Student: The target is a bacterial UspA domain-containing protein: MPFGKKRFNKNILIAVDESENARRAVIYVGKLLGGIKGFKVLILHIIRQPEEDYFPNLSERDKWLDDYQLKVDAMLDDYRKILIDNGFAPAAVSVRSMLRHCPSLAECILFELQQTQYHTIVVGRQGLSRSEAFLFGSVSSKIVNHARDCTVWVVE

The starting minibinder is: GPDRKIIVDLDFEKYSLEEIAAALSEFRRSPVDPDDEEDREELAALLRNAEALMEEYLEERRR

Co-folded model of the target and the binder:
């Protein structure tokens, strides 16, 4: 087995949704790392795929997904601009949304972290969920507890 | 070797600048060579940014 890659902590994955905590996480990455060479960021949003029978037909499911995707694209573009405005080169910032069927959002995020060269994950303490009223995010707690061989940034 | 996990908890209400700087220092060094001059300069820039960010946070809280 050849040597592992050098300097994996410079590849930053920010898991986001539309919450204030996720936006603050993006702002803090921008202010802390903007202008420092070598950092690359992927801003990731995971769309949890509804169960197969949630919609009456494929046309209604496809419309729902299209509408949701448009909102996600706008949010991710907004977050990308925050990083660029804080000094990231445009080529250093990628955005991605992924439709996934997963038992929990945290499990999907941890899986993506394992499948990539991103060994630093950033999450807001609360708000990685479409549900309102969470005082303490179960997603961030699961990531902190279960992530392995990586750095976890938690932003309040 | 054992799993390595570094937690950078950016909660300026709970942690002092010194505590956050220590976490960022650990983040920056792993898996880097601390004797590399470029790495030391990057760490210094990161810590100055952290100080500026905390100052901004405290200023917002004074409102």
């Amino acid at each position: 087995m050849p040597f592992g890659k050098k300097r994996f902590n410079k590849n930053i994955l920010i898991a986001v949704d539309e919450s204030e905590n996720a936006r603050r996480a993006v702002i803090y990455v921008g202010k802390l790392l903007g202008g420092i060479k070598g950092f690359k960021v992927l801003i990731l949003h995971i769309i949890r795929q509804p169960e197969e029978d949630y919609f009456p037909n494929l046309s209604e499911r496809d419309k729902w997904l299209d509408d949701y995707q448009l909102k996600v694209d706008a949010m991710l573009d907004d977050y990308r601009k925050i990083l660029i405005d804080n000094g990231f080169a445009p080529a250093a910032v990628s955005v991605r949304s992924m439709l996934r069927h997963c038992p929990s959002l945290a499990e999907c995020i941890l899986f993506e972290l394992q499948q990539t060269q991103y060994h630093t994950i950033v999450v807001g303490r609360q708000g990685l969920s479409r549900s309102e009223a969470f005082l303490f995010g179960s997603v961030s707690s699961k990531i902190v507890n279960h992530a392995r061989d990586c750095t976890v940034w938690v932003v309040e | 070797g054992p799993d390595r996990k570094i937690i950078v908890d950016l909660d300026f209400e709970k942690y002092s600048l010194e505590e956050i700087a220590a976490a960022l220092s650990e983040f920056r060094r792993s898996p880097v060579d601390p004797d590399d001059e470029e790495d030391r300069e990057e760490l210094a820039a990161l810590l100055r940014n952290a100080e500026a960010l905390m100052e901004e946070y405290l200023e917002e809280r004074r409102r």

Tutor: Every structure here, and every gain, loss or tie in binding, is computed rather than measured.

Student: The first variant is I7->V/E26->R/E42->R. Binder I7 touches target V152, E26 has no steady contact, and E42 meets target I36 and forms salt bridges with R7 and K10. What happens to binding?

Tutor: It likely drops sharply, so the start remains the running best. The complex cannot be modelled with confidence, leaving no new contacts to interpret. Reversing the charge at position 42 could matter, but the mutations cannot be separated.

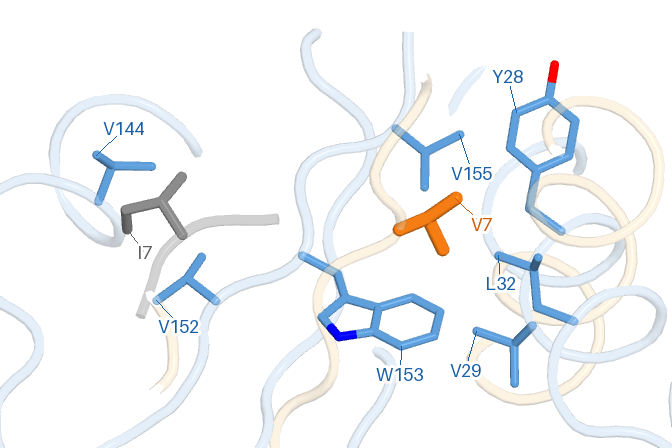
I7->V, laid onto the earlier design's pose near target V144 and V152, with the old side chain gray, the new one orange and target residues blue. Only one of the repeated predictions is pictured each time, with dashes for its possible hydrogen bonds; the text counts only contacts that most of the models share.

Student: Is binding enhanced by I7->V/P31->M? Binder I7 touches target V152, and P31, in the first helix, touches target R7.

Tutor: Yes, it is predicted to be enhanced, and this becomes the running best. V7 only grazes the target, while M31 lies against target F8, K10 and F39. A flexible, nonpolar methionine plausibly reaches aromatic surface that proline cannot, though the gain belongs to both mutations together.

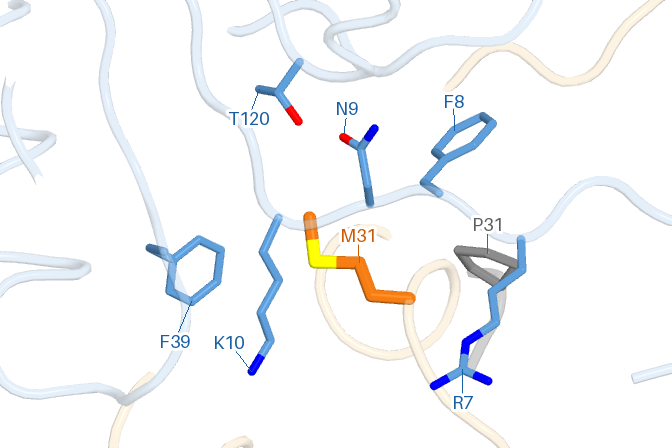
P31->M with target R7, F8, K10 and F39.

Student: Is F12->Y/E42->S/Y57->K likely to strengthen binding? Binder loop residue F12 touches target Y28, Y57 grazes it, and E42 meets target K10 and I36.

Tutor: No, it probably weakens it greatly. Y12 adds target R24, I27 and E156, S42 trades its salt bridge for hydrogen bonds, and K57 has no steady partner. Binder L10 and L24 lose contact with target L32 and W153, respectively, so the nonpolar center may be loosening.

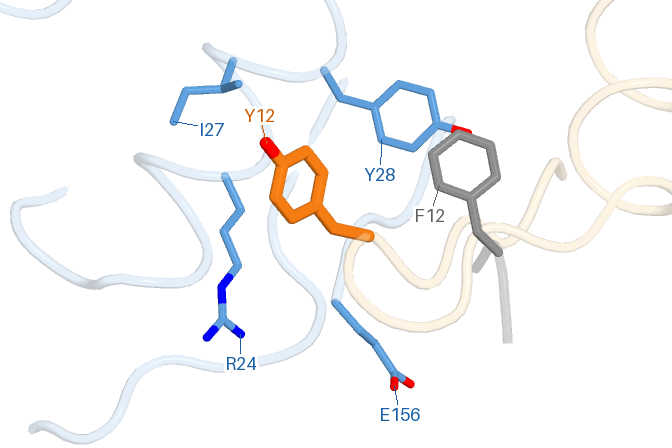
F12->Y, with the old binder laid onto the new pose, beside target R24, I27, Y28 and E156.

Student: How should E41->R/A50->L rank against the running best? In the binder's second helix, E41 has no steady contact and A50 grazes target L32.

Tutor: Level with it, by prediction, so neither is kept. R41 finds no partner. L50 settles against target L32, but the added contact brings no evident benefit.

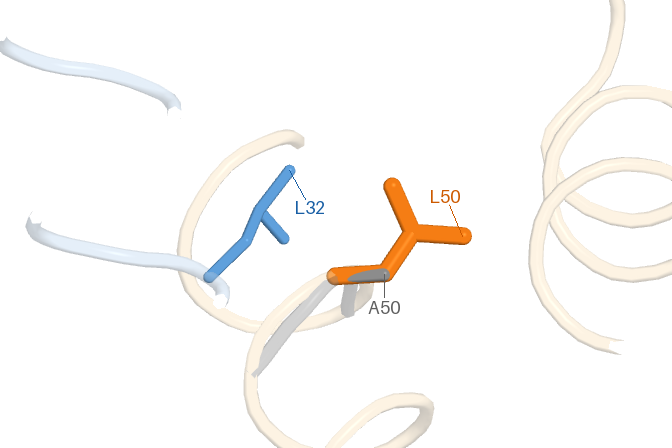
A50->L beside target L32.

Student: Does R28->Y/S30->A/E42->R help or hurt? Binder R28 sits near the like-charged target K10, S30 has backbone bonding and packing with target F8, and E42 meets target K10 and I36.

Tutor: It is predicted to help, and all three join the running best. Binder Y28 hydrogen-bonds to target K10 and rests against it and F39, while A30 keeps the F8 contacts. R42 loses the salt bridge to K10, but binder D39 forms one. Replacing repulsion with an aromatic contact at position 28 is a plausible, though not isolated, cause.

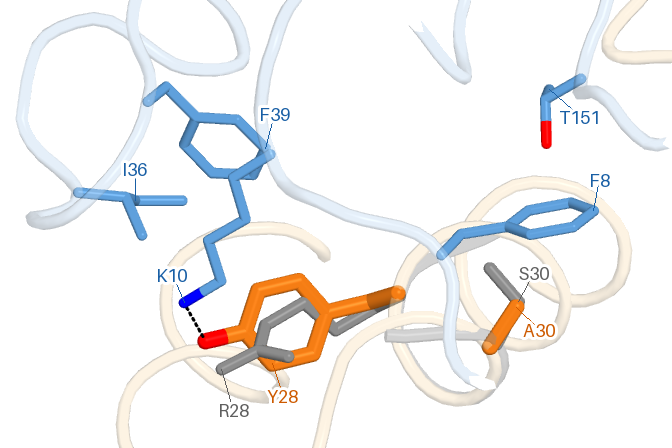
R28->Y and S30->A with target F8, K10 and F39.

Student: Does R4->G/E26->R/L46->I retain, exceed or fall short of the running best's binding? Binder R4 pairs its backbone with target D149 and C150 and also contacts K6 and F8. E26 has no steady partner, and L46 touches target L32 and I36.

Tutor: It is expected to retain it, and is not carried forward. G4 keeps the strand pairing, suggesting the arginine side chain is dispensable. R26 remains unengaged, and I46 stays on nonpolar surface, at target L33 and I36.

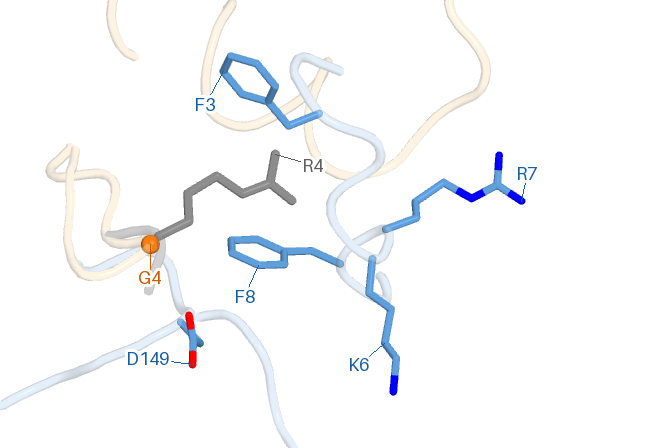
R4->G near target K6, F8 and D149.

Student: What happens with D3->Y/L10->N? Binder D3 forms a salt bridge with target R148. L10, in the binder's strand, nestles among target Y28, L32, W153 and V155.

Tutor: Binding likely goes down a long way. Y3 touches R148 without the salt bridge, and N10 loses L32, W153 and part of the backbone pairing. A polar amide probably suits this greasy pocket poorly, although position 3 may contribute.

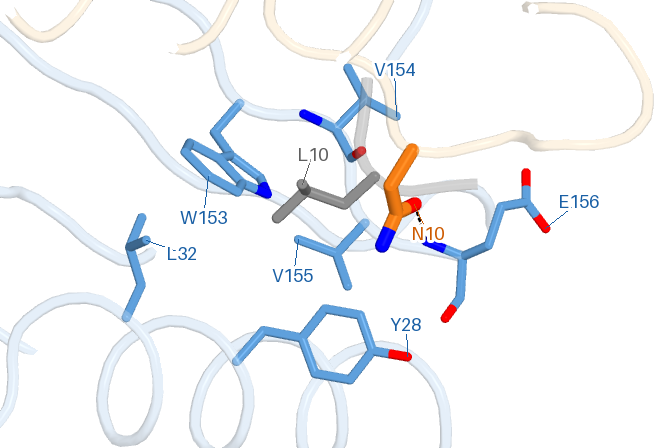
L10->N among target Y28, L32, W153 and V155.

Student: Is binding enhanced by N49->Q/A50->D? Binder N49 touches target L32 and hydrogen-bonds to its backbone, while A50 grazes the same residue.

Tutor: No, it is predicted to be greatly diminished. Q49 loses the hydrogen bond, and D50 presses a charge against L32. Since leucine is tolerated at position 50, size seems a less likely cause than the charge or the lost bond.

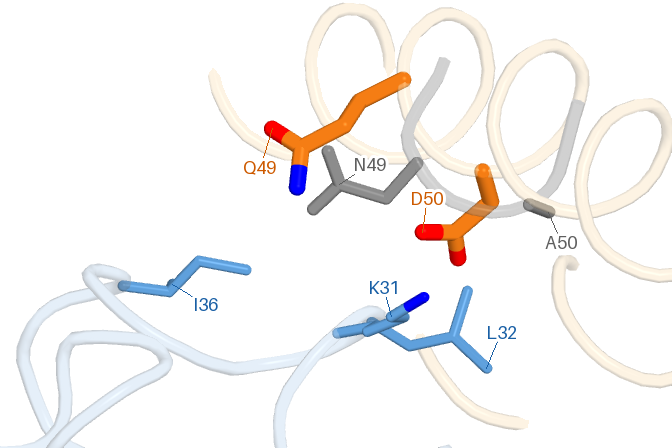
N49->Q and A50->D near target K31, L32 and I36.

Student: Is F27->H/L46->F likely to strengthen binding? Binder F27, in the first helix, sits among target I12, L33, F39, T120, T151 and W153. L46 touches target L32 and I36.

Tutor: No, it probably weakens it severely. H27 hydrogen-bonds to T151 but gives up I12, L33 and F39, while F46 trades I36 for L33. The smaller, more polar ring may fill the pocket poorly, or the bulk at position 46 may crowd it.

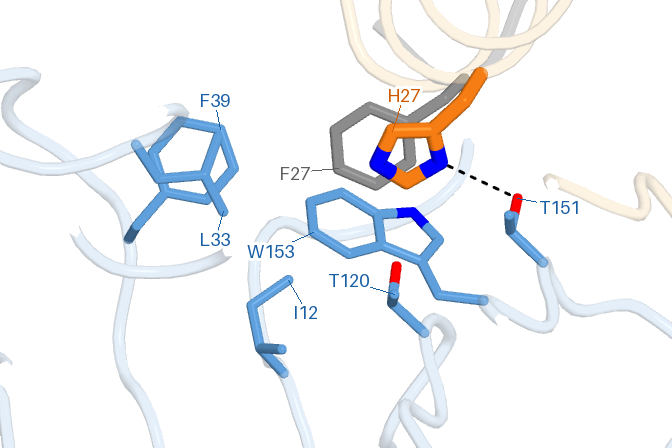
F27->H with target I12, L33, F39, T120, T151 and W153.

Student: How should R4->Q/F12->V rank? Binder R4 pairs with target D149 and C150 and contacts K6 and F8, while F12 touches target Y28.

Tutor: Level in the predictions, so the running best stands. Q4 keeps the pairing and the F8 contact, and V12 still reaches target Y28. Position 12 apparently does not need a ring.

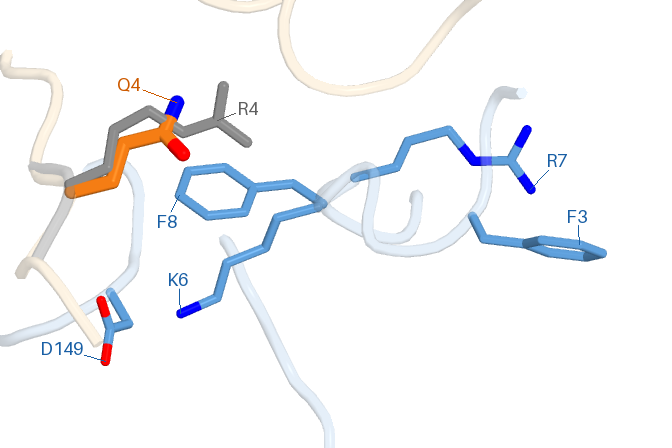
R4->Q near target K6, F8 and D149.

Student: Does L24->M/D39->F help or hurt? Binder L24 touches target W153, and D39 forms a salt bridge with target K10.

Tutor: Neither, as modelled, and both are dropped. M24 keeps W153 and adds target L32, while binder F39 has no steady partner. The salt bridge seems expendable, unless the methionine offsets its loss.

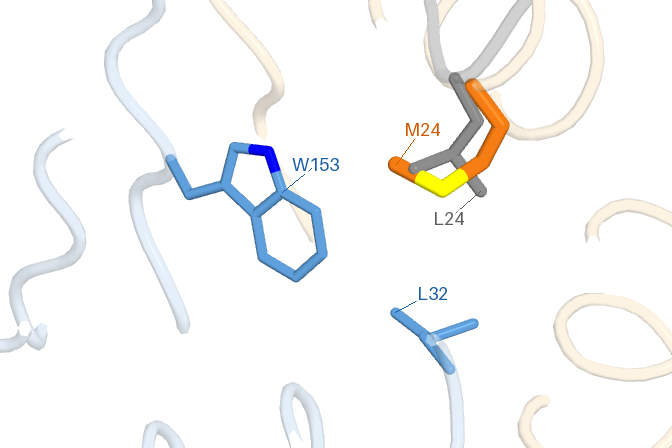
L24->M beside target L32 and W153.

Student: Does R42->K/R61->K retain, exceed or fall short of the running best? Binder R42 touches target I36 near K10, and R61 has no steady contact.

Tutor: It should retain the predicted binding, and is not adopted. K42 keeps I36 and adds a hydrogen bond to the backbone of target K37, while K61 stays unengaged. Both swaps preserve charge, which may explain the tie.

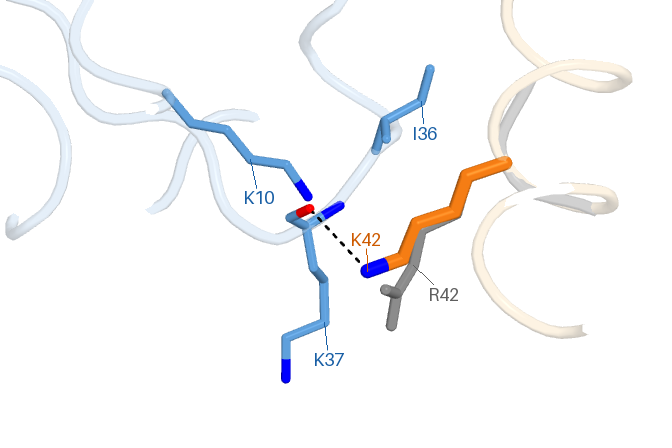
R42->K with target K10, I36 and K37.

Student: What happens with D33->A/A50->V? Binder loop residue D33 grazes target R7, and A50 grazes target L32.

Tutor: Binding likely stays put, as does the running best. A33 still only brushes R7, and V50 makes fuller contact with L32. As with leucine, extra nonpolar bulk at position 50 seems tolerated but unrewarded.

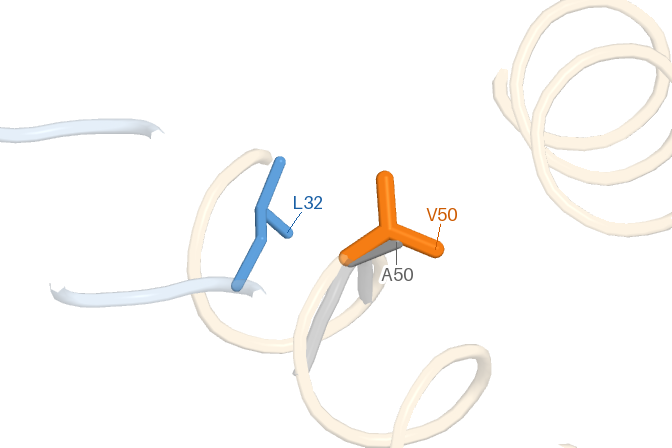
A50->V beside target L32.

Student: Is binding enhanced by P2->E/V8->I/L46->F? Binder P2 grazes target D149, V8 pairs with target V152 and V154 and touches W153, and L46 meets target L32 and I36.

Tutor: No, it is predicted to be diminished. E2 stays marginal, I8 adds target T151, and F46 adds L33. However, binder L24 loses target W153 and F27 loses I12. Both also happen in the other variant with F46, hinting that this ring disturbs neighboring packing.

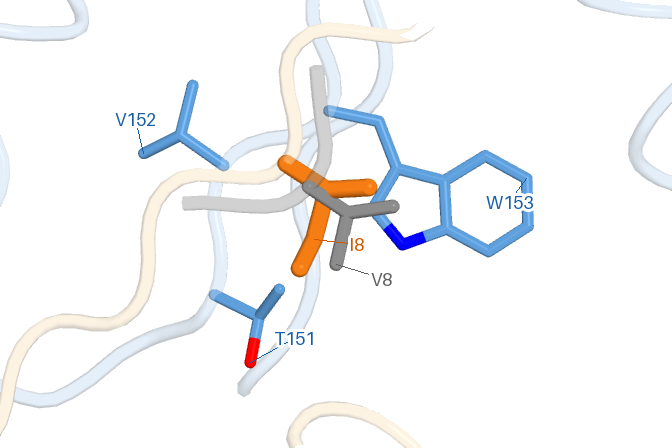
V8->I with target T151, V152 and W153.

Student: Is D3->K/A30->L/L46->I likely to strengthen binding? Binder D3 has its salt bridge with target R148, A30 bonds to and touches target F8, and L46 meets target L32 and I36.

Tutor: No, it is probably neutral, and is set aside. K3 puts a like charge near R148, L30 keeps the F8 contacts, and I46 again shifts toward target L33. Losing that salt bridge appears to cost little, which points to L10->N as the likelier cause of the D3->Y/L10->N decline.

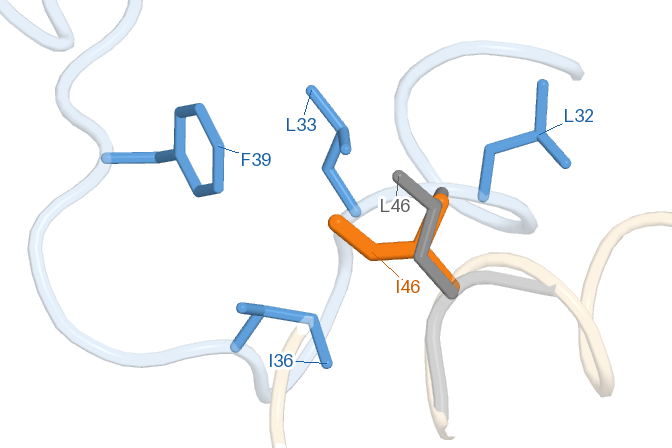
L46->I near target L32, L33, I36 and F39.

Student: How should F27->W/M31->L rank? Binder F27 fills the pocket between target L33, F39 and W153, and M31 touches target F8, K10 and F39.

Tutor: The predictions put it level, so nothing is replaced. W27 keeps most of the pocket, losing target I12 but hydrogen-bonding to T120, and L31 has methionine's partners. Both sites seem to accept another large, mostly nonpolar side chain.

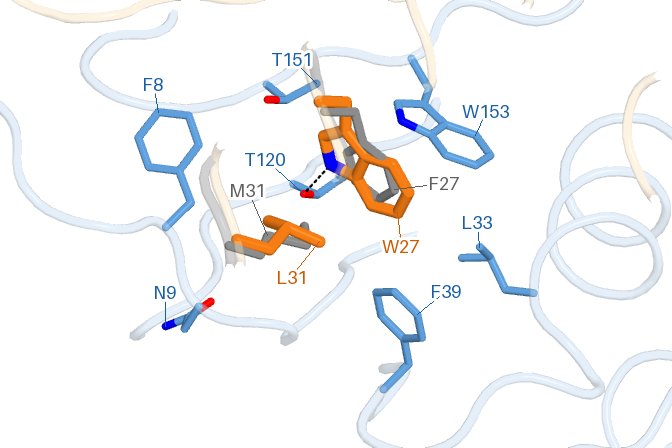
F27->W and M31->L with target F8, L33, F39, T120 and W153.

Student: Does L10->F/A30->G/R42->K help or hurt? Binder L10 sits among target Y28, L32, W153 and V155, A30 meets target F8, and R42 touches target I36.

Tutor: Neither, by prediction, and the running best holds. F10 keeps all those partners, though it loses backbone pairing with target E156. G30 keeps the backbone bond to F8, and K42 still touches I36. Unlike asparagine, phenylalanine preserves the nonpolar character this pocket seems to prefer.

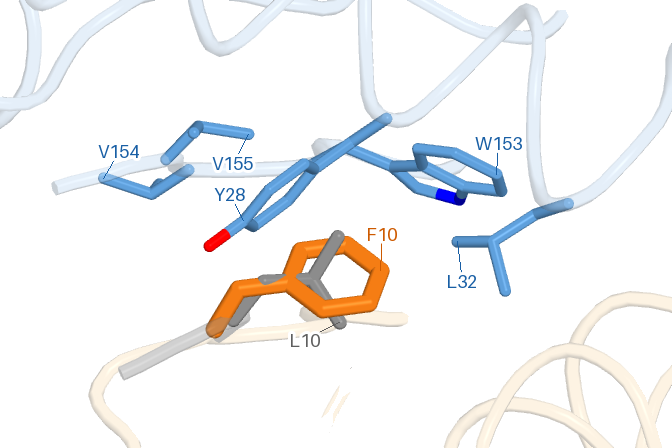
L10->F among target Y28, L32, W153 and V155.

Student: Does F27->Q/Y28->D/L46->Y retain, exceed or fall short of the running best? Binder F27 occupies its pocket beside target W153, binder Y28 meets target K10 and F39, and L46 touches target L32 and I36.

Tutor: It is expected to fall short. Q27 hydrogen-bonds to target T120 and W153 but loses I12, L33 and F39. D28 has no steady contact, and Y46 leaves L32 for L33 and F39. The new polar bonds probably cannot replace the lost aromatic packing, although a ring at position 46 again confounds the reading.

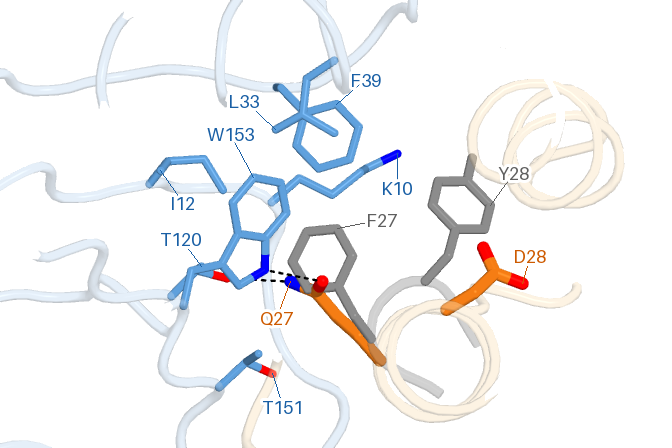
F27->Q and Y28->D near target K10, F39, T120 and W153.

Student: What happens with R4->L/V8->R? Binder R4 pairs with target D149 and C150, and V8 pairs with target V152 and V154 while touching W153.

Tutor: Binding likely goes down. L4 loses its backbone pairing, which glycine and glutamine both keep. R8 holds valine's contacts but brings a long, charged side chain against W153. Either could unsettle the strand.

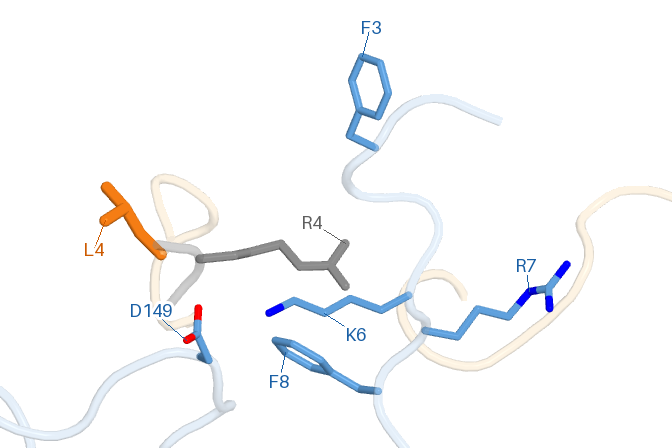
R4->L near target K6, F8 and D149.

Student: Which design is best overall?

Tutor: The one carrying I7->V/R28->Y/S30->A/P31->M/E42->R. It is predicted to bind far better than the start, with a confidently modelled interface. Its sequence is: GPDRKIVVDLDFEKYSLEEIAAALSEFYRAMVDPDDEEDRERLAALLRNAEALMEEYLEERRR

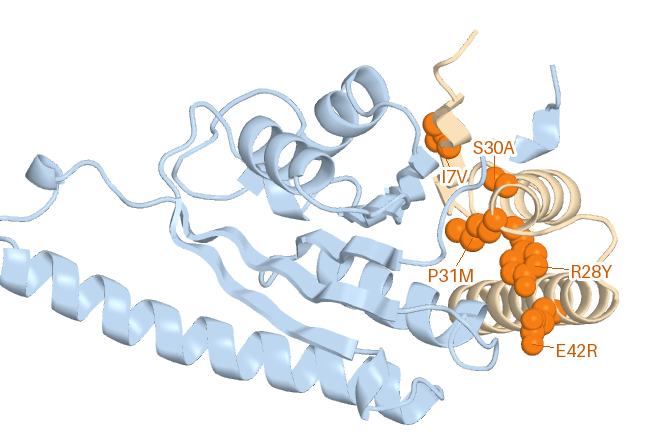
The final complex, with the target pale blue, the binder pale orange and side chains that differ from the start as orange spheres.

Student: What does this target want from a binder?

Tutor: The predictions favor a binder strand, roughly positions 4 to 10, paired backbone to backbone along target D149 to E156, with nonpolar side chains gathered around target W153 and L32. They favor valine at binder position 8, leucine or phenylalanine at 10, leucine or methionine at 24, and phenylalanine or tryptophan at 27. Near target F8, K10 and F39, they favor tyrosine at binder position 28 and methionine or leucine at 31. On the second helix, they favor leucine or isoleucine at 46, asparagine at 49 and a nonpolar residue at 50.

The salt bridges from binder positions 3 and 39 look optional. The changes to avoid, all judged from combined mutations, are polar residues at 10 or 27, charges at 8 or 50, aromatic rings at 46, and anything that breaks the strand pairing.